The target is Immunity protein 26 from Paenibacillaceae.

Target sequence: MGISKKNRRKIIRQGKVFYWYVNPDYDDAGKIKVHILSEDKKFIVAYEIGQVSRMGKSPYLVVIGQEFNGYSLQRTGYIRAWTPAWDDFPATPLLVGKIIDWCYSEKQEIVLVDWKGELISGV

Starting binder sequence: QKRLSRRELILLRYQYYNEYVRRNGLRYPGEEPVDGEEASAASEASYEAALADLTAEFKELARKYLQ

The predicted pose of the binder on its target:
């Protein structure tokens, strides 16, 4: 990261510089995801665009970096957590800002899901 | 008949909204301004209103091409 500028955009939020871009994720069935990274690379997340349009499914975010308010300790891999239901069909800087704000917000409960987006039972 | 995949529509919508925002001098708060043009941060509300108008239009287009 940090060398491709073709689709990379810059936004200042939470007093920090972030970069974001939209790409197919060919390691995940070619799903279109927005990726958001802080300049210091402590915040790194990925979000599949268009999750909220699916009835009966809660959207989720993949947390790759260490910065995530409410669950940042003792990880050996990525976590996946339910998100609010944002208007997420277009990939826009508005959506990016909402993702950043939510990730840094005080949260009462973090609901973890597996790679299929299904609840991790008993955890 | 030309049908666009869901992935193609998501990418097309991304491009379409970016172009619309650029042409209308809108800029999301916190994005760097483009040199020379006053694309001063539109309020979040006016930015959202513009995108909402285009969202409705684009959903009709997507319905036609996804189905």
């Amino acid at each position: 990261m940090g060398i491709s500028k073709k689709n990379r955009r810059k936004i200042i939020r939470q007093g920090k510089v972030f970069y974001w871009y939209v790409n197919p994720d060919y390691d995940d069935a070619g799903k279109i995801k927005v990726h958001i990274l802080s300049e210091d690379k402590k915040f790194i997340v990925a979000y599949e665009i268009g999750q909220v349009s699916r009835m009966g499914k809660s959207p989720y975010l993949v947390v790759i970096g260490q910065e995530f308010n409410g669950y940042s300790l003792q990880r050996t891999g990525y976590i996946r957590a339910w998100t609010p239901a944002w208007d997420d069909f277009p990939a826009t800087p508005l959506l990016v800002g909402k993702i950043i704000d939510w990730c840094y917000s005080e949260k009462q409960e973090i609901v973890l899901v597996d790679w299929k987006g299904e609840l991790i039972s008993g955890v | 008949q030309k049908r666009l995949s869901r992935r193609e529509l998501i990418l097309l919508r991304y491009q379409y909204y970016n172009e619309y925002v650029r042409r209308n001098g809108l800029r999301y708060p916190g994005e760097e301004p483009v040199d020379g043009e006053e694309a001063s941060a539109a309020s979040e509300a006016s930015y959202e209103a513009a995108l909402a108008d285009l969202t409705a239009e684009f959903k009709e287009l997507a319905r036609k091409y996804l189905q």

All structures and binding effects here are predictions from modelled interfaces, not measurements.

By the predictions, the first mutant, Y14→Q with E44→F, appears to compromise binding. In the parent, the best binder so far, Y14 on helix 1 rests against the target's W20, V22 and A91, while E44 on helix 2 forms a salt bridge with the target's R13. The mutant cannot be placed reliably. Losing either the ring or the charge could be responsible.

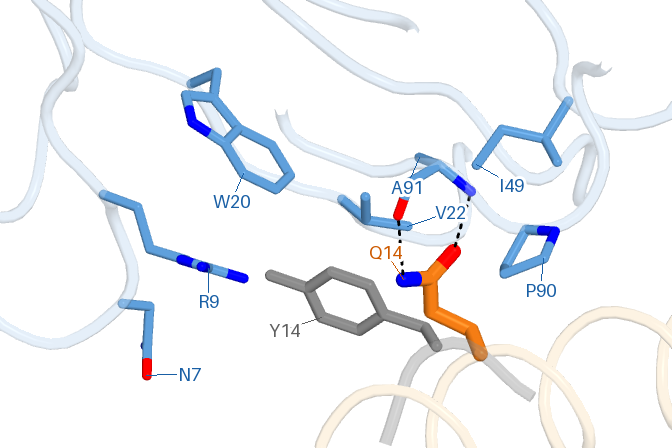
Y14→Q near the target's R9, W20, V22 and A91, with the old side chain gray, the new one orange and target residues blue. Each close-up shows one of several predicted models, with close polar atoms joined by dashes; the text goes by what most predictions agree on, which may be fewer bonds.

Y14→F with Y28→G, applied to the same parent, yields a looser predicted binder, again with no trustworthy placement. F14 only drops a hydroxyl. G28 removes a whole loop side chain that touches the target's I11, P93 and L94 and hydrogen-bonds to its R13. That looks the greater loss, but neither swap is tested alone.

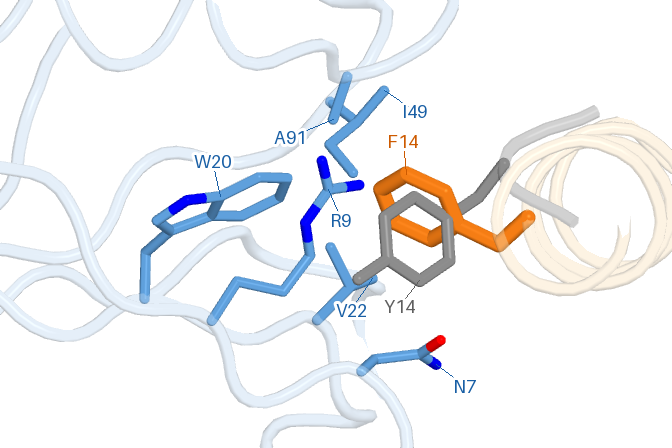
Y14→F beside the target's R9, W20, V22 and A91.

Following I10→F, predicted binding is reduced. I10 on helix 1 sits among the target's I32, I49 and F89. The mutant's position is uncertain, but a rigid ring may be too bulky for this hydrophobic spot.

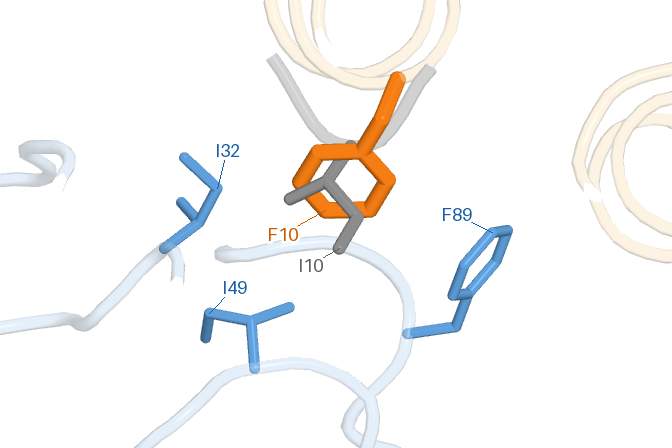
I10→F, laid onto the parent's pose, with the target's I32, I49 and F89.

In the model, R13→A appears to boost binding greatly. The binder's R13, on helix 1, lies across the target's F89 and P90, and alanine keeps the F89 contact. The binder's F58 and A62 now reach F89 too, and L66 gains a backbone hydrogen bond with the target's S53. Binder R6 loses its bond to S53, and Y47 leaves the target's P93. Removing a long, charged side chain probably lets helix 2 close around F89. This mutant becomes the parent.

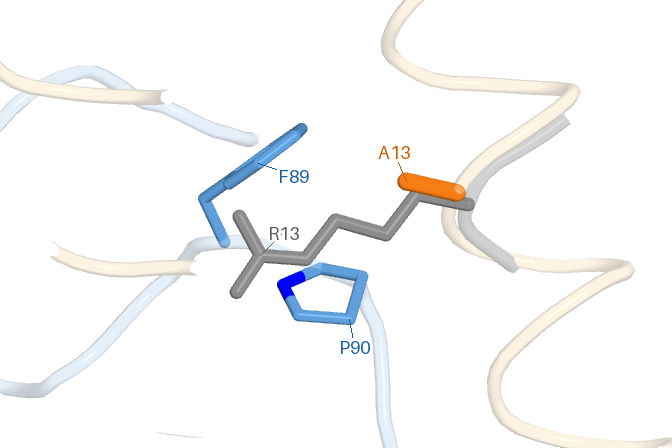
R13→A next to the target's F89 and P90.

E32→A with E48→D yields a much looser binder in the prediction. The binder's loop residue E32 lies along the target's K10, where alanine makes no lasting contact. On helix 2, E48 leans on the target's L94, which the shorter aspartate only grazes. The binder's L51 picks up L94, but E44 loses it, and L66 leaves the target's S53 and F89. Reach may matter at either swapped position.

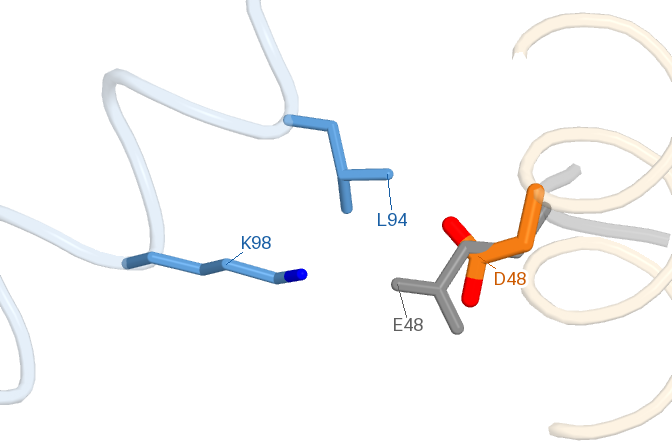
E48→D near the target's L94 and K98.

After E31→V and F58→L together, computed binding is sharply reduced, and the model finds no dependable arrangement. In the parent, loop residue E31 forms a salt bridge with the target's R9 and touches its I11 and P93, while F58 on helix 2 covers its F89 and P90. Two separate patches change at once, so this mutant cannot apportion the loss.

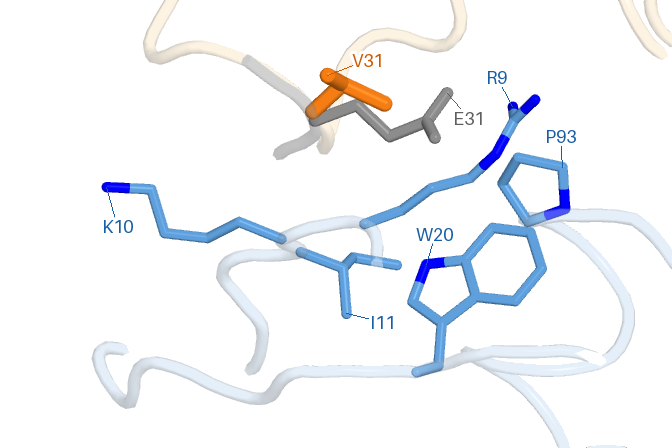
E31→V among the target's R9, K10, I11, W20 and P93.

According to the calculation, R7→Q with V34→E appears to improve binding. On helix 1, Q7 retains the arginine's contacts with the target's G30 and I32 and adds a hydrogen bond to the backbone of its A29. Binder loop position 34 has no persistent contact as either residue. The hydrogen bond may help, as may a more negative binder facing several basic residues, but neither swap can take sole credit. Both carry forward into the new parent.

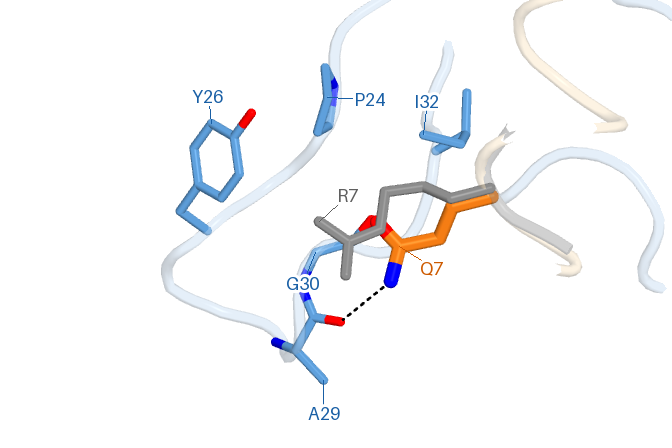
R7→Q beside the target's A29, G30 and I32.

Y17→F, applied to this parent, yields a far looser predicted binder. Y17 on helix 1 spans the target's P90, T92 and P93, and phenylalanine keeps only P90 and T92. The binder's Y47 and L51 gain contacts with this stretch, while L9, E44 and F58 lose the target's F89, L94 and P90, respectively. The hydroxyl seems to extend the ring's reach and help seat the helices.

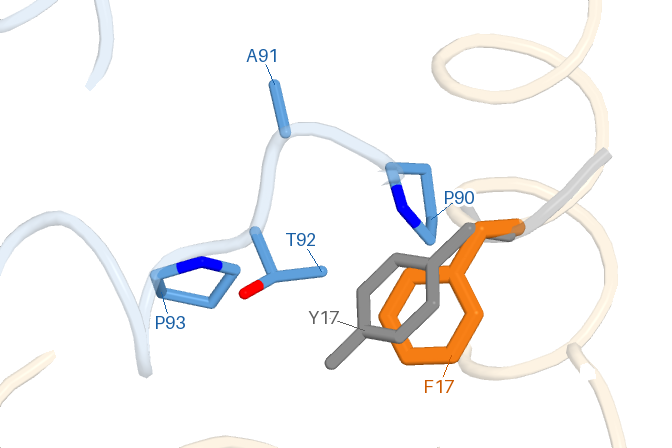
Y17→F against the target's P90, A91, T92 and P93.

With E31→V alone, modelled binding is greatly reduced. Valine still touches the target's I11 and P93 but cannot form the salt bridge with its R9. The binder's E34 pairs with R9 instead, while Y14 loses its hydrogen bond to that arginine. The inference is that the acid belongs at position 31, and a nearby one is a poor substitute.

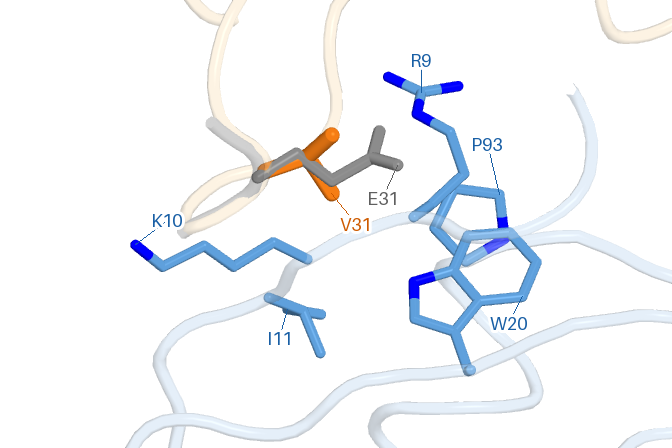
E31→V with the target's R9, I11 and P93.

By the predictions, F58→L alone appears to compromise binding. Leucine keeps the target's P90 but gives up its F89. The binder's T55 and K59 move in on these residues, while L9 loses F89 and Y17 loses the target's P93. A broad aromatic face probably covers this patch better than a branched chain.

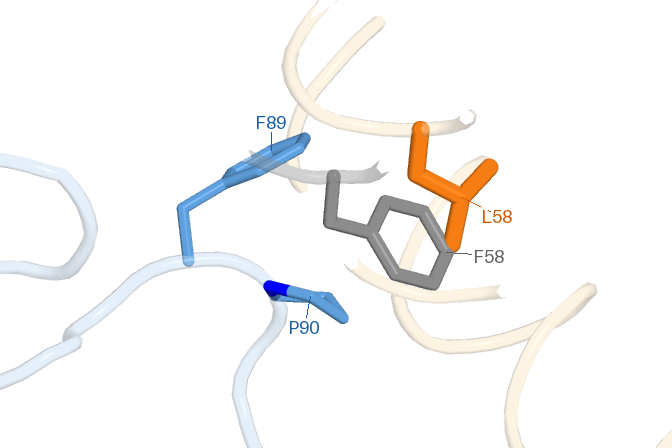
F58→L beside the target's F89 and P90.

L9→I yields a looser binder in the model. Both side chains touch the target's F89 from helix 1, so the contacts do not explain the drop. Isoleucine branches closer to the backbone and may fit the helix or the ring less well.

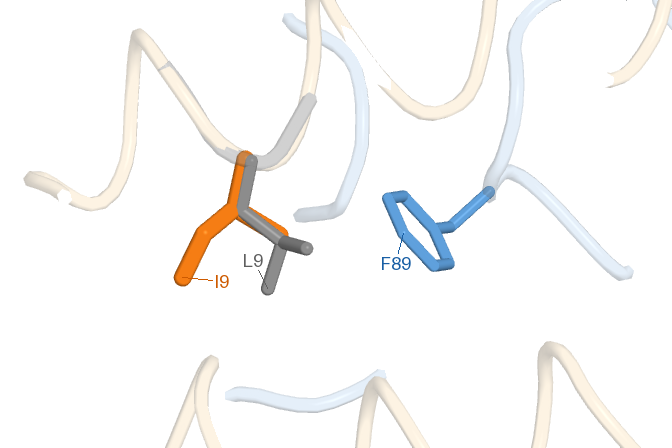
L9→I next to the target's F89.

Following L9→E, predicted binding is strongly reduced. Glutamate hardly reaches the target's F89. The binder's A62 also loses F89, while F58 and E31 lose the target's P90 and I11, respectively. A charge seems to disturb this hydrophobic cluster more than a change of shape does.

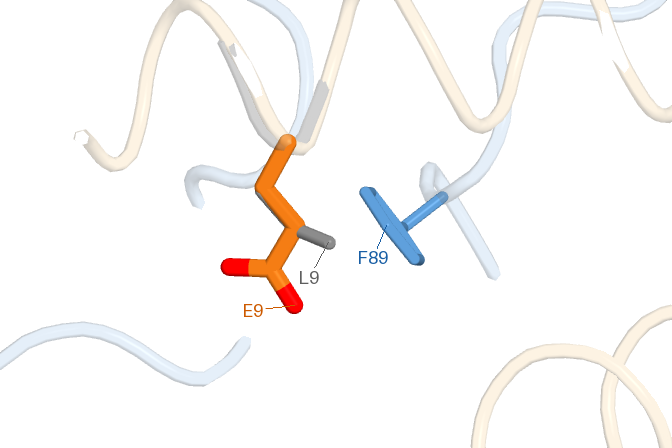
L9→E next to the target's F89.

In the calculation, Y17→F with F58→L appears to weaken binding. F17 again misses the target's P93. This time L58 holds both the target's F89 and P90, though the binder's L9 slips off F89. The loss is milder than with Y17→F alone, so these effects do not simply add.

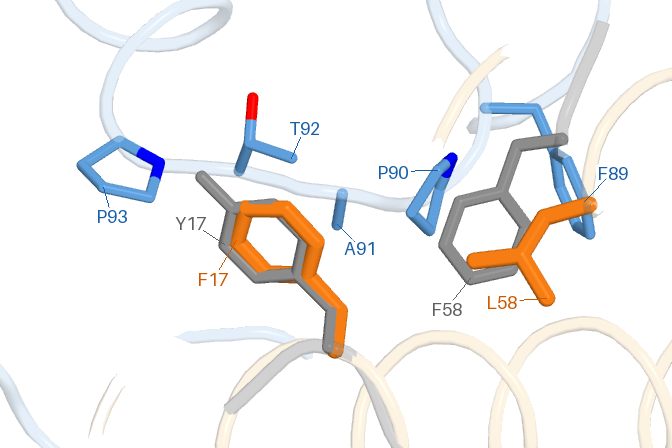
Y17→F and F58→L along the target's F89, P90, T92 and P93.

E31→K yields a much looser predicted binder. Lysine abandons the target's R9, I11 and P93 and merely brushes its K10. The binder's Y28 and E32 find new contacts on that strand, but both Y28 and E44 lose their bonds to the target's R13. Repulsion from the basic strand plausibly displaces the loop. Like valine, lysine cannot supply the negative charge that R9 seems to need.

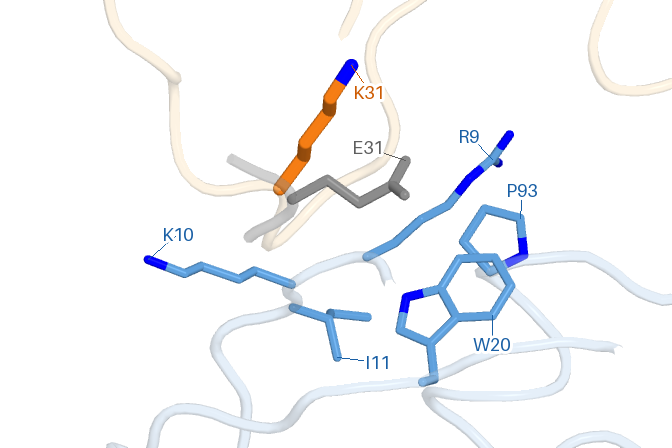
E31→K facing the target's R9, K10, I11 and P93.

After Y17→F with E31→V, computed binding is greatly reduced, as it is with each alone. F17 lacks the contact with the target's P93, and V31 lacks the salt bridge to its R9. The binder's L9, F58 and L66 also lose the target's F89, P90 and S53, respectively.

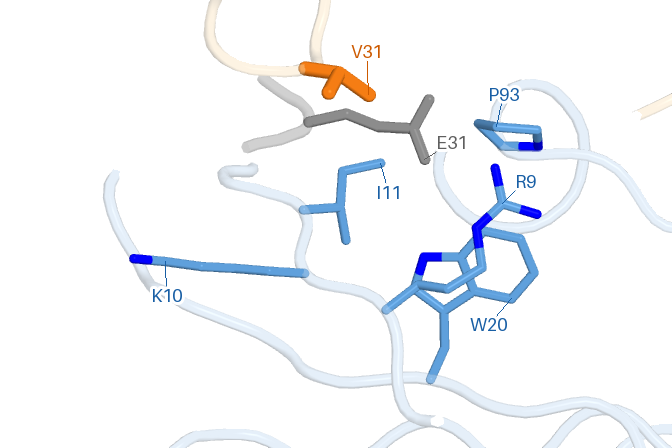
E31→V, from the double mutant, near the target's R9, I11 and P93.

In the model, F58→T appears to compromise binding severely. Threonine still touches the target's F89 and P90, but the binder's L9 loses F89 and E31 loses the target's I11. From phenylalanine to leucine to threonine, predicted binding falls as the side chain gets smaller and less hydrophobic, suggesting that coverage matters more than mere touch.

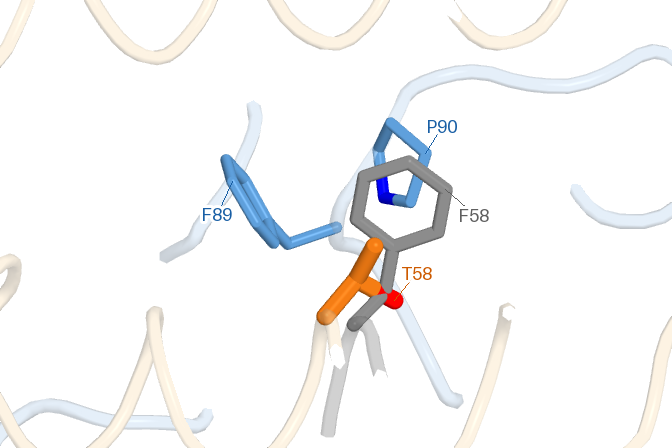
F58→T beside the target's F89 and P90.

The best design overall carries R7→Q, R13→A and V34→E. It has a confidently modelled interface and is predicted to bind far better than the starting binder.

Final binder sequence: QKRLSRQELILLAYQYYNEYVRRNGLRYPGEEPEDGEEASAASEASYEAALADLTAEFKELARKYLQ

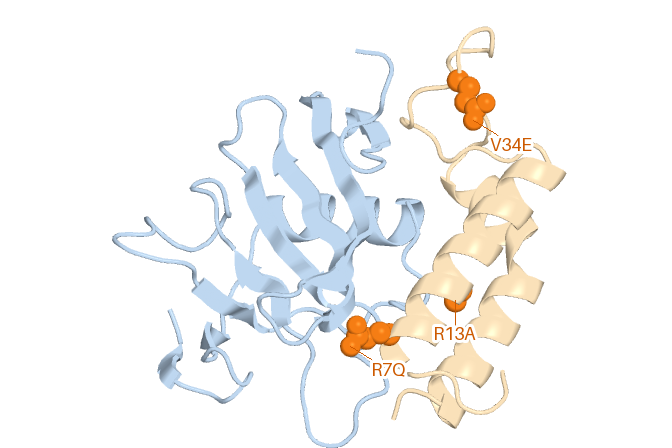
The final complex, with the target pale blue, the binder pale orange and the side chains changed from the start as orange spheres.

The predictions favor a hydrophobic enclosure around the target's F89 and P90. The binder supplies it with leucine at 9, isoleucine at 10, a small alanine at 13 and aromatic F58, with A62 and L66 alongside. Tyrosine is preferred at 17, where it reaches the target's P93.

Along the target's basic strand, the predictions favor acids, most clearly binder E31 opposite R9. The binder's E32 and E44 pair with the target's K10 and R13, and its G30 bonds backbone to backbone with the target's I12. Binder Y14, Y28, E32, E44 and E48 seem worth keeping, and Q7 and E34 worth adopting, though the evidence for each comes only from paired swaps.

The choices to avoid on the binder are isoleucine or glutamate at 9, phenylalanine at 10 or 17, arginine at 13, a hydrophobic or positive replacement at 31, and a smaller side chain at 58.